Design review of a minibinder against a Pseudomonas MarR family regulator

The starting design was a 69-residue minibinder that laid its second helix across its target, a MarR family winged helix-turn-helix transcriptional regulator from Pseudomonas. All structures and binding changes described here were predicted by computer, and none was measured in the lab.

Target sequence: MLDLKNVTTQQTAMEAFFFGYQAFTAKADEMLARRGLSRVHHRILFFIAKYPGLSMKELLAYLGVSKQALNTPLRQLLEMGLVESLTAADDKRKRLLGFTAEGAKLELALRREQAKLLQRAFGDVGEDAVKGWLEVNQALGNSHQAGSTERL

Starting design: SLEELIDEFLEILEKLIEHLEEVRKKIEEKGVGGISSESKIRAYQRAKYYISLLIALAEEIIEEIKASQ

A model of the two together, with the target as the first chain:
């Protein structure tokens, strides 16, 4: 029976979380790097996939970065023909972001590679371990979102 | 036969992809219009992404079936 307040158990969990995440992102990072893209571009692609047509204001809020920090990576995605920006007629200041066919294909390929890793890991450990993993991660995510949900 | 049914399914998936790509192209060519509200632009972007998602799923199914042959 694990002692959840034991320092060794907590240290083991922190290490497992770190290396698990590193493995989870490794293939996607490689795919992005081949295109001269990085983790910030992946985050942009992620939110455009979650909310097609999201505004620049919404994207800045989700990313938690300044407009200056977003401008260069977003411009790169636009110039590469992966993302497009359209201006709303009812608010000329509002730019709405979406995928091109190529951008959607890239985002879906990245997502598929991460899903393959999860499927393999889930098969190796079995259903009970997956349920435990989901419960722990959902508890962590709910605690964080409770402090952040008002921004959505 | 089972093999003939599987081949028919593969053919249907290939045709589905072709049609979805054509529809996506036509939507992109027509565009959302020169003067469009935020609501219409969001719907346009969602439709394009969902079409791309459907294409990706059909391609994955074809890949899995062919890998099992």
């Amino acid at each position: 029976m694990l002692d959840l307040k034991n320092v060794t158990t907590q240290q083991t969990a922190m290490e497992a979380f770190f290396f698990g995440y590193q493995a989870f992102t490794a293939k996607a990072d490689e795919m992005l790097a081949r295109r001269g893209l990085s983790r910030v571009h992946h985050r942009i692609l992620f939110f455009i996939a979650k909310y097609p047509g999201l505004s620049m204001k919404e994207l800045l809020a989700y990313l938690g970065v300044s407009k200056q920090a977003l401008n260069t990576p977003l411009r790169q995605l636009l110039e590469m023909g992966l993302v497009e920006s359209l201006t709303a007629a009812d608010d000329k200041r509002k730019r709405l972001l979406g995928f091109t066919a190529e951008g959607a294909k890239l985002e879906l390929a990245l997502r598929r590679e991460q899903a393959k890793l999860l499927q393999r890991a889930f098969g190796d450990v079995g259903e009970d371990a997956v349920k435990g993993w989901l419960e722990v991660n959902q508890a962590l995510g709910n605690s964080h979102q409770a402090g952040s949900t008002e921004r959505l | 036969s089972l093999e003939e049914l599987i081949d028919e399914f593969l053919e249907i998936l290939e045709k589905l992809i072709e049609h979805l790509e054509e529809v996506r192209k036509k939507i992109e060519e027509k565009g959302v219009g020169g003067i469009s509200s935020e609501s219409k632009i969001r719907a346009y972007q969602r439709a394009k992404y969902y079409i791309s998602l459907l294409i990706a799923l059909a391609e994955e199914i074809i890949e899995e079936i062919k890998a099992s042959q």

The early part of binder helix 2 lay against the target's strands and the loop between them. Its middle sat beside target P52 and G53, and its later turns followed the target helix running from A101 to R112. Each design was compared with the reference, meaning the best design so far, initially this one.

The first design carried K48R, midway along helix 2, where the lysine formed a salt bridge with target E84 and a hydrogen bond to the backbone of target F99. The variant was predicted to be a worse binder than the reference. Arginine kept the salt bridge but lost the backbone bond, perhaps because its broader tip fitted that spot poorly. Some contacts elsewhere also disappeared.

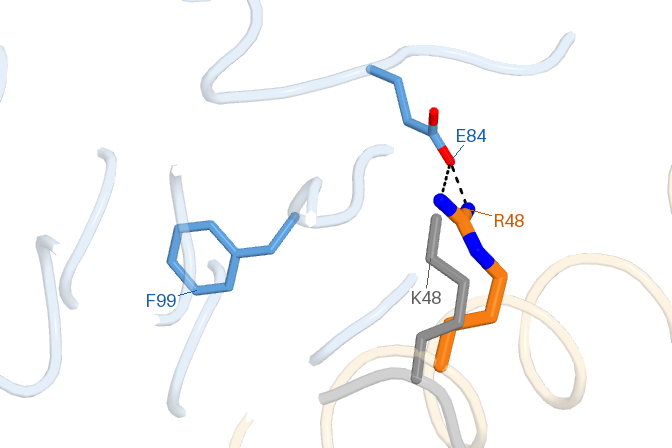
K48R, with the old side chain in gray, the new one in orange, and target E84 and F99 in blue. In every panel, a dashed line is a polar contact in that particular model; the text goes by what most predictions agree on, which may be fewer bonds.

S52Y, a turn further along, replaced a serine that only grazed target A104 and L108. The predicted outcome was a wash. Tyrosine lay against target F99, T100, A101 and A104 and hydrogen-bonded to the A101 backbone. Losses may have offset this, as binder R24 left target A101 and binder Y49 lost its bond to target E107.

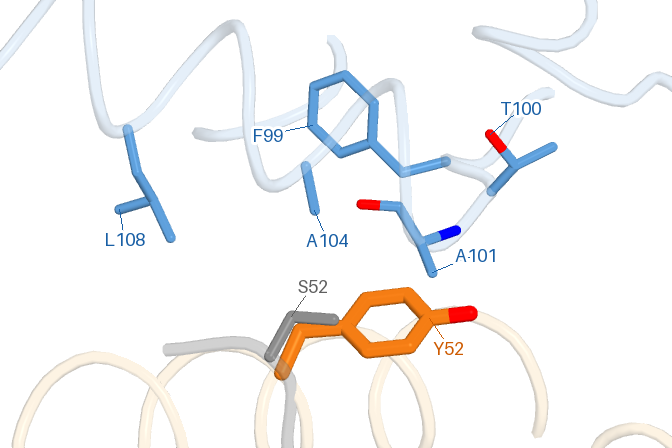
S52Y with target F99, T100, A101, A104 and L108.

The next design combined Y49P and E63S in helix 2. Binder Y49 touched target A49, P52, F99 and A104 and hydrogen-bonded to E107 and R111, while binder E63 had no steady partner. Binding was expected to fall sharply. The binder could no longer be placed reliably on the target. Proline, which lacks the backbone NH a helix needs, was the likelier cause, though neither swap was tried alone.

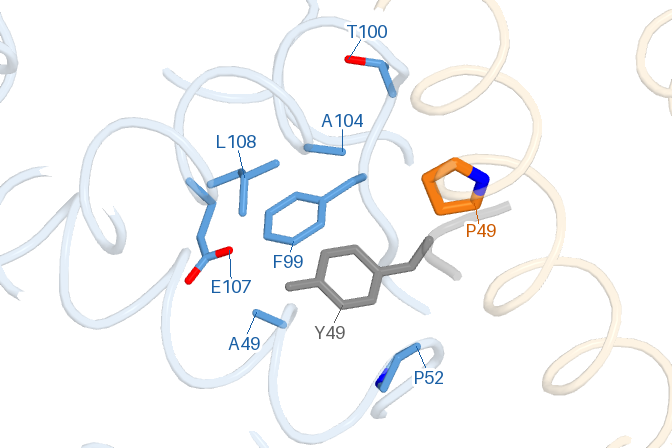
Y49P with target A49, P52, F99, A104 and E107.

L53M changed a helix 2 leucine that rested against target L108. With methionine in the sequence, computed affinity was about unchanged. The new side chain only brushed L108, suggesting that close contact here was not essential.

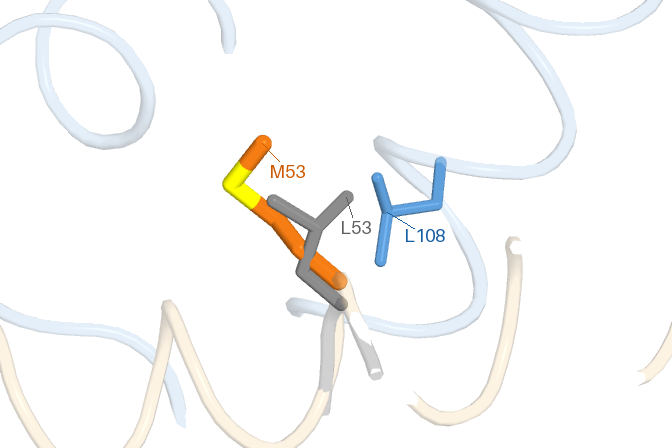
L53M with target L108.

Y49V replaced the tyrosine that reached from target P52 and F99 to E107 and R111. The variant showed essentially unchanged binding in the prediction. Valine gave up the hydrogen bonds but touched target P52, G98 and F99. Binder R42 and Q45 found new bonds to the backbone of target G53 and L96, respectively, which may have compensated.

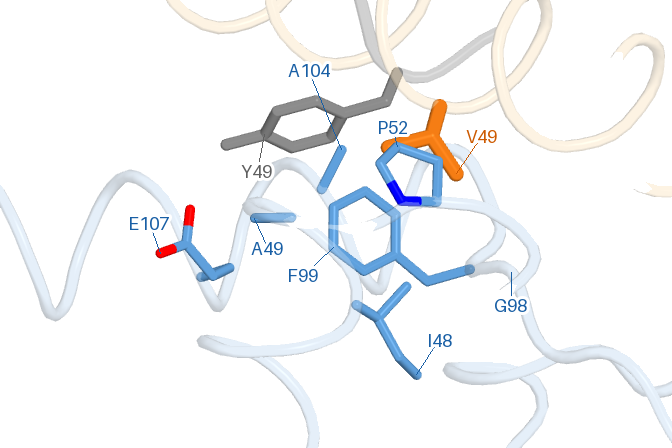
Y49V with target A49, P52, G98, F99 and E107.

E60R reversed the charge of a glutamate lying against target R112, late in helix 2. The variant was modelled to be about as good a binder as the reference. The arginine stayed beside R112 despite their like charges, and a new salt bridge from binder E63 to that same residue possibly balanced the repulsion.

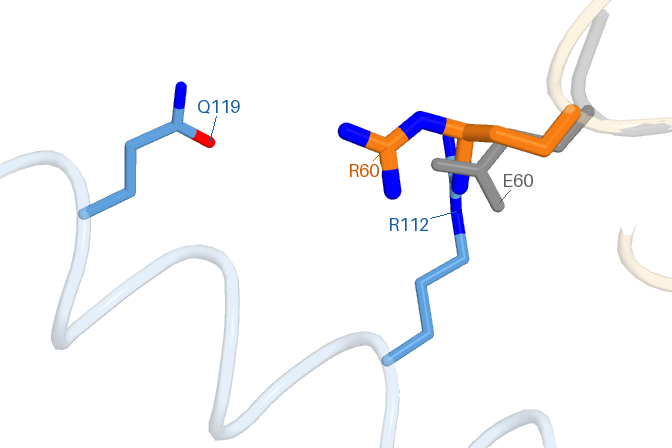
E60R with target R112 and Q119.

Q45N shortened a helix 2 glutamine that touched target P52, G53 and G98 and hydrogen-bonded to target E84. Against the reference, the predicted outcome was a loss. Asparagine kept G98 and bonded to the backbone of target L97, but no longer reached P52, G53 or E84. New polar contacts elsewhere did not make up for it, suggesting that covering this patch mattered more.

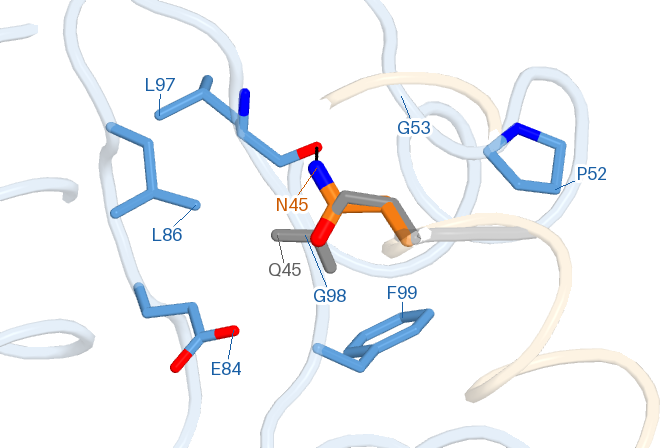
Q45N with target P52, G53, E84, L97 and G98.

E38K came near the start of helix 2. The glutamate lay against target K94 and L96, formed a salt bridge with K94, and had a backbone hydrogen bond with target D90. Binding was expected to drop steeply, and no dependable bound arrangement emerged. Turning an attraction to K94 into a repulsion was the probable cause.

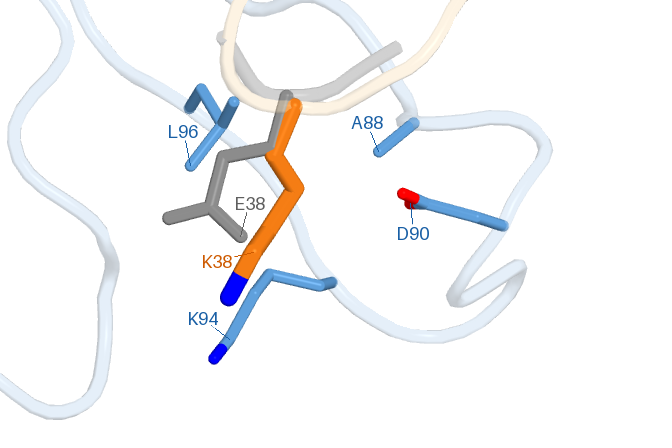
E38K with target A88, D90, K94 and L96.

Q45F, still on the starting design, replaced the glutamine that sat among target P52, G53, E84 and G98. With this swap in place, predicted affinity was higher. The ring touched all those residues and added target L86 and L97. Filling the space between loop and strands with a large nonpolar group apparently outweighed losing both the glutamine's hydrogen bond and the bond from binder K48 to target F99. This design became the reference.

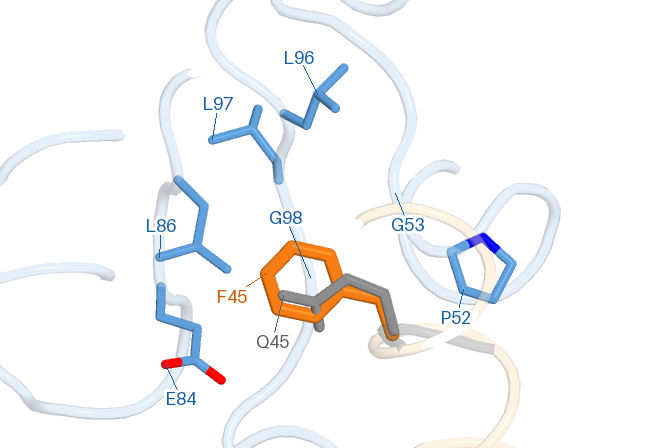
Q45F with target P52, G53, E84, L86, L97 and G98.

I41Y, one turn before binder F45, replaced an isoleucine nestled against target L86, A88 and L96. The variant showed greatly reduced binding in the prediction. Tyrosine kept those neighbours and bonded to the backbone of target A89, but binder S36 lost its own backbone bond to A89. Binder E38 also left target L96 and came near the like-charged target E58. The bulkier ring seemed to disturb the fit around it.

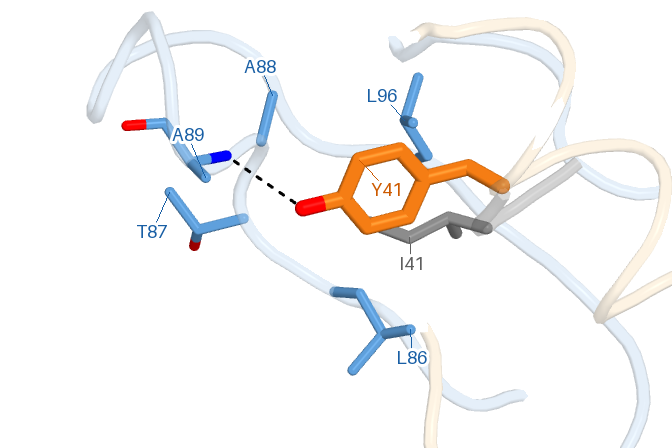
I41Y with target L86, A88, A89 and L96.

K48R was then tried alongside F45, where the lysine held only its salt bridge to target E84. The computed outcome was neither gain nor loss. Arginine kept the bridge. The bond to target F99 was already gone, which could explain why the same swap had been costly earlier.

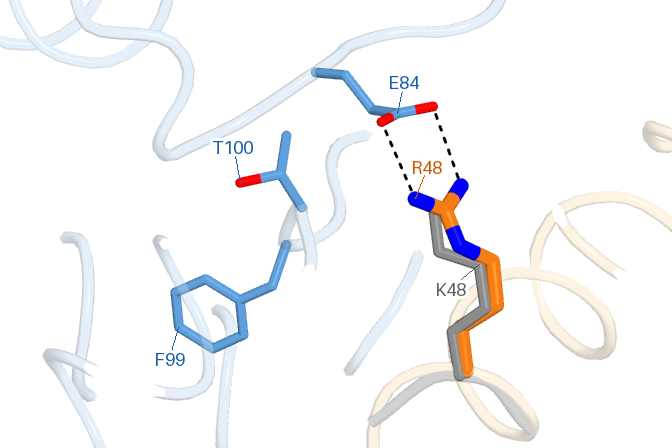
K48R with target E84, F99 and T100.

S52F replaced the serine that still made only glancing contact with target A104 and L108. Binding was expected to hold. Phenylalanine settled against target T100, A101 and A104, while binder R24 moved from target A101 to L86 and contacts near target A89 rearranged. Like tyrosine before it, the ring appeared to trade some contacts for others.

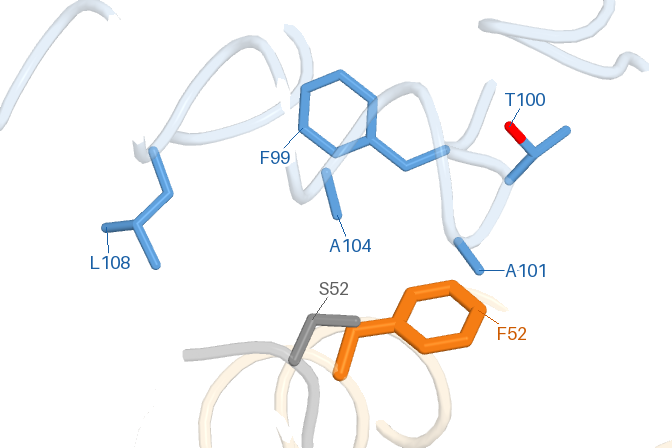
S52F with target T100, A101, A104 and L108.

The next design paired S37A with S52Y. Binder S37, at the head of helix 2, skimmed target D90, as binder S52 did target A104 and L108. With both swaps present, modelled affinity was higher. Alanine met target A89, and tyrosine covered target T100, A101 and A104. Salt bridges also formed from binder E8 to target R112 and from binder E59 to target K105. Closer seating along the helix may have helped, but neither swap could take the credit, since S37A was never tried alone and S52Y had been neutral in the starting design. Both joined F45 in the new reference.

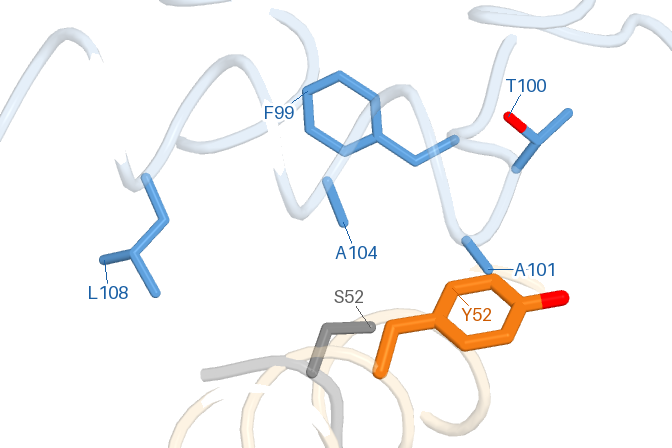
S52Y with target F99, T100, A101, A104 and L108.

S36T and Y49V were made together. Binder S36, in the loop before helix 2, had slight contact with target D90, while binder Y49 touched target A49, P52, F99 and A104 and bonded to R111. Once both were in the sequence, predicted affinity was lower. Threonine stayed at the edge of D90, and valine reached only P52. The compensating bonds seen with Y49V earlier did not appear, which might explain the difference, though S36T could also have contributed.

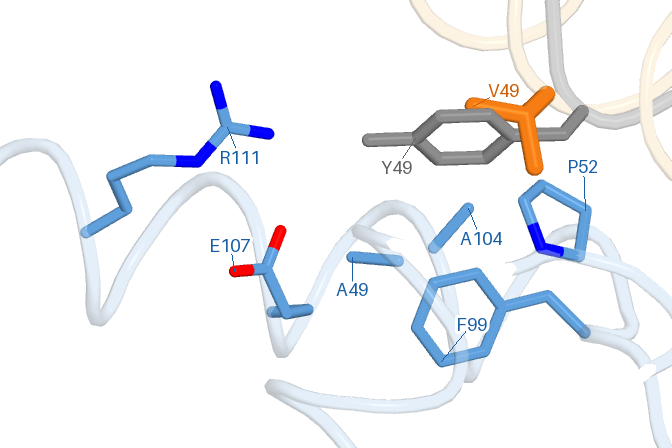
Y49V with target A49, P52, F99, A104, E107 and R111.

E8L, in helix 1, replaced the glutamate that formed a salt bridge with target R112. The variant showed improved binding in the prediction and became the reference. Leucine made only light contact with target L108 and R112, which did not by itself explain the gain. The effect may have been indirect, since binder R46 bonded to the backbone of target K50, binder Y49 regained its bond to target E107, and binder L53 reached target A104.

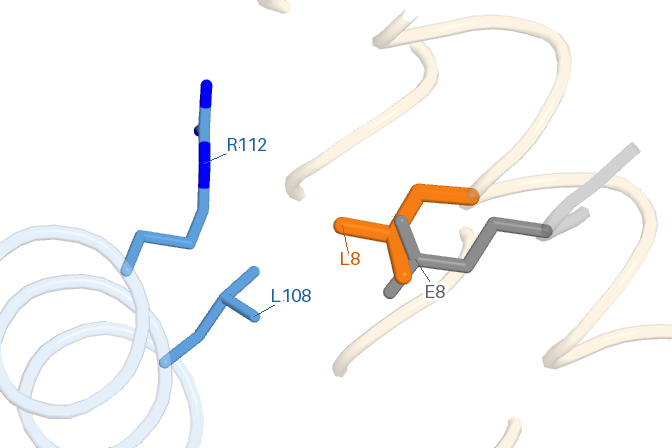
E8L with target L108 and R112.

K48E reversed the charge of the lysine paired with target E84. The variant was predicted to bind about as well as the reference. Glutamate sat near E84, like charge against like, suggesting that the salt bridge had contributed little in this design.

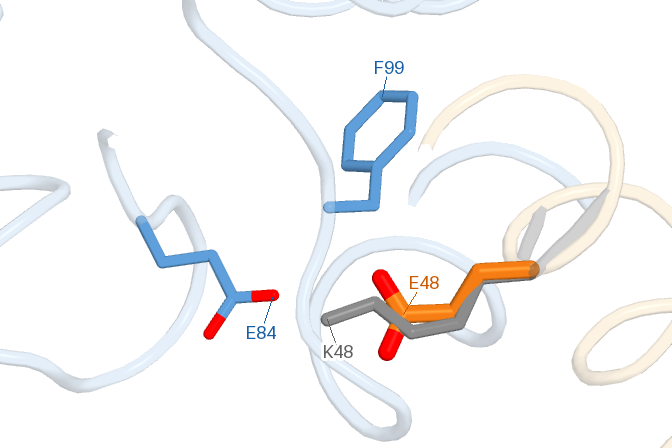
K48E with target E84 and F99.

The best design overall carried E8L, S37A, Q45F and S52Y. It was predicted to bind far better than the starting design, and its interface was modelled with confidence.

Final design: SLEELIDLFLEILEKLIEHLEEVRKKIEEKGVGGISAESKIRAYFRAKYYIYLLIALAEEIIEEIKASQ

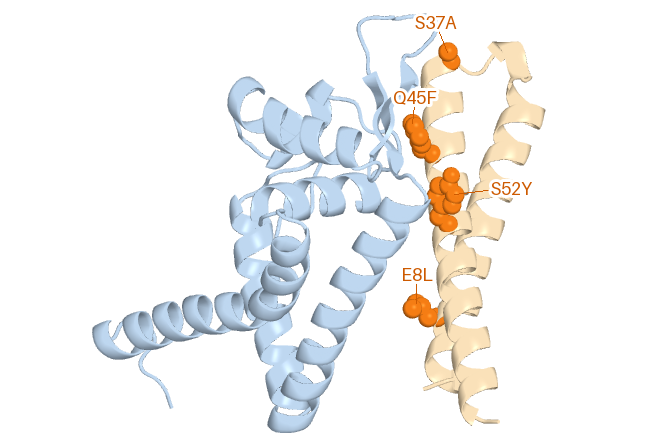
The whole final complex, with the target in pale blue, the binder in pale orange, and side chains that differ from the start as orange spheres.

For this target, the predictions favored an interface carried by binder helix 2. It drew on an acidic E38 beside target K94, a compact hydrophobic I41 against target L86, A88 and L96, and a large nonpolar F45 between the target's P52 loop and its strands. Binder Y49 supplied both packing and hydrogen bonds and looked safer than valine, which was tolerated in the starting design but lost ground in a later pairing. Leucine was favored over glutamate at binder position 8, and A37 and Y52 were favored together. Binder positions 53 and 60 tolerated the swaps tried, as did 48 once F45 was present. The predictions argued against a positive charge at binder position 38, a bulky tyrosine at 41, a shorter polar residue at 45 and, most likely, proline within the binding helix.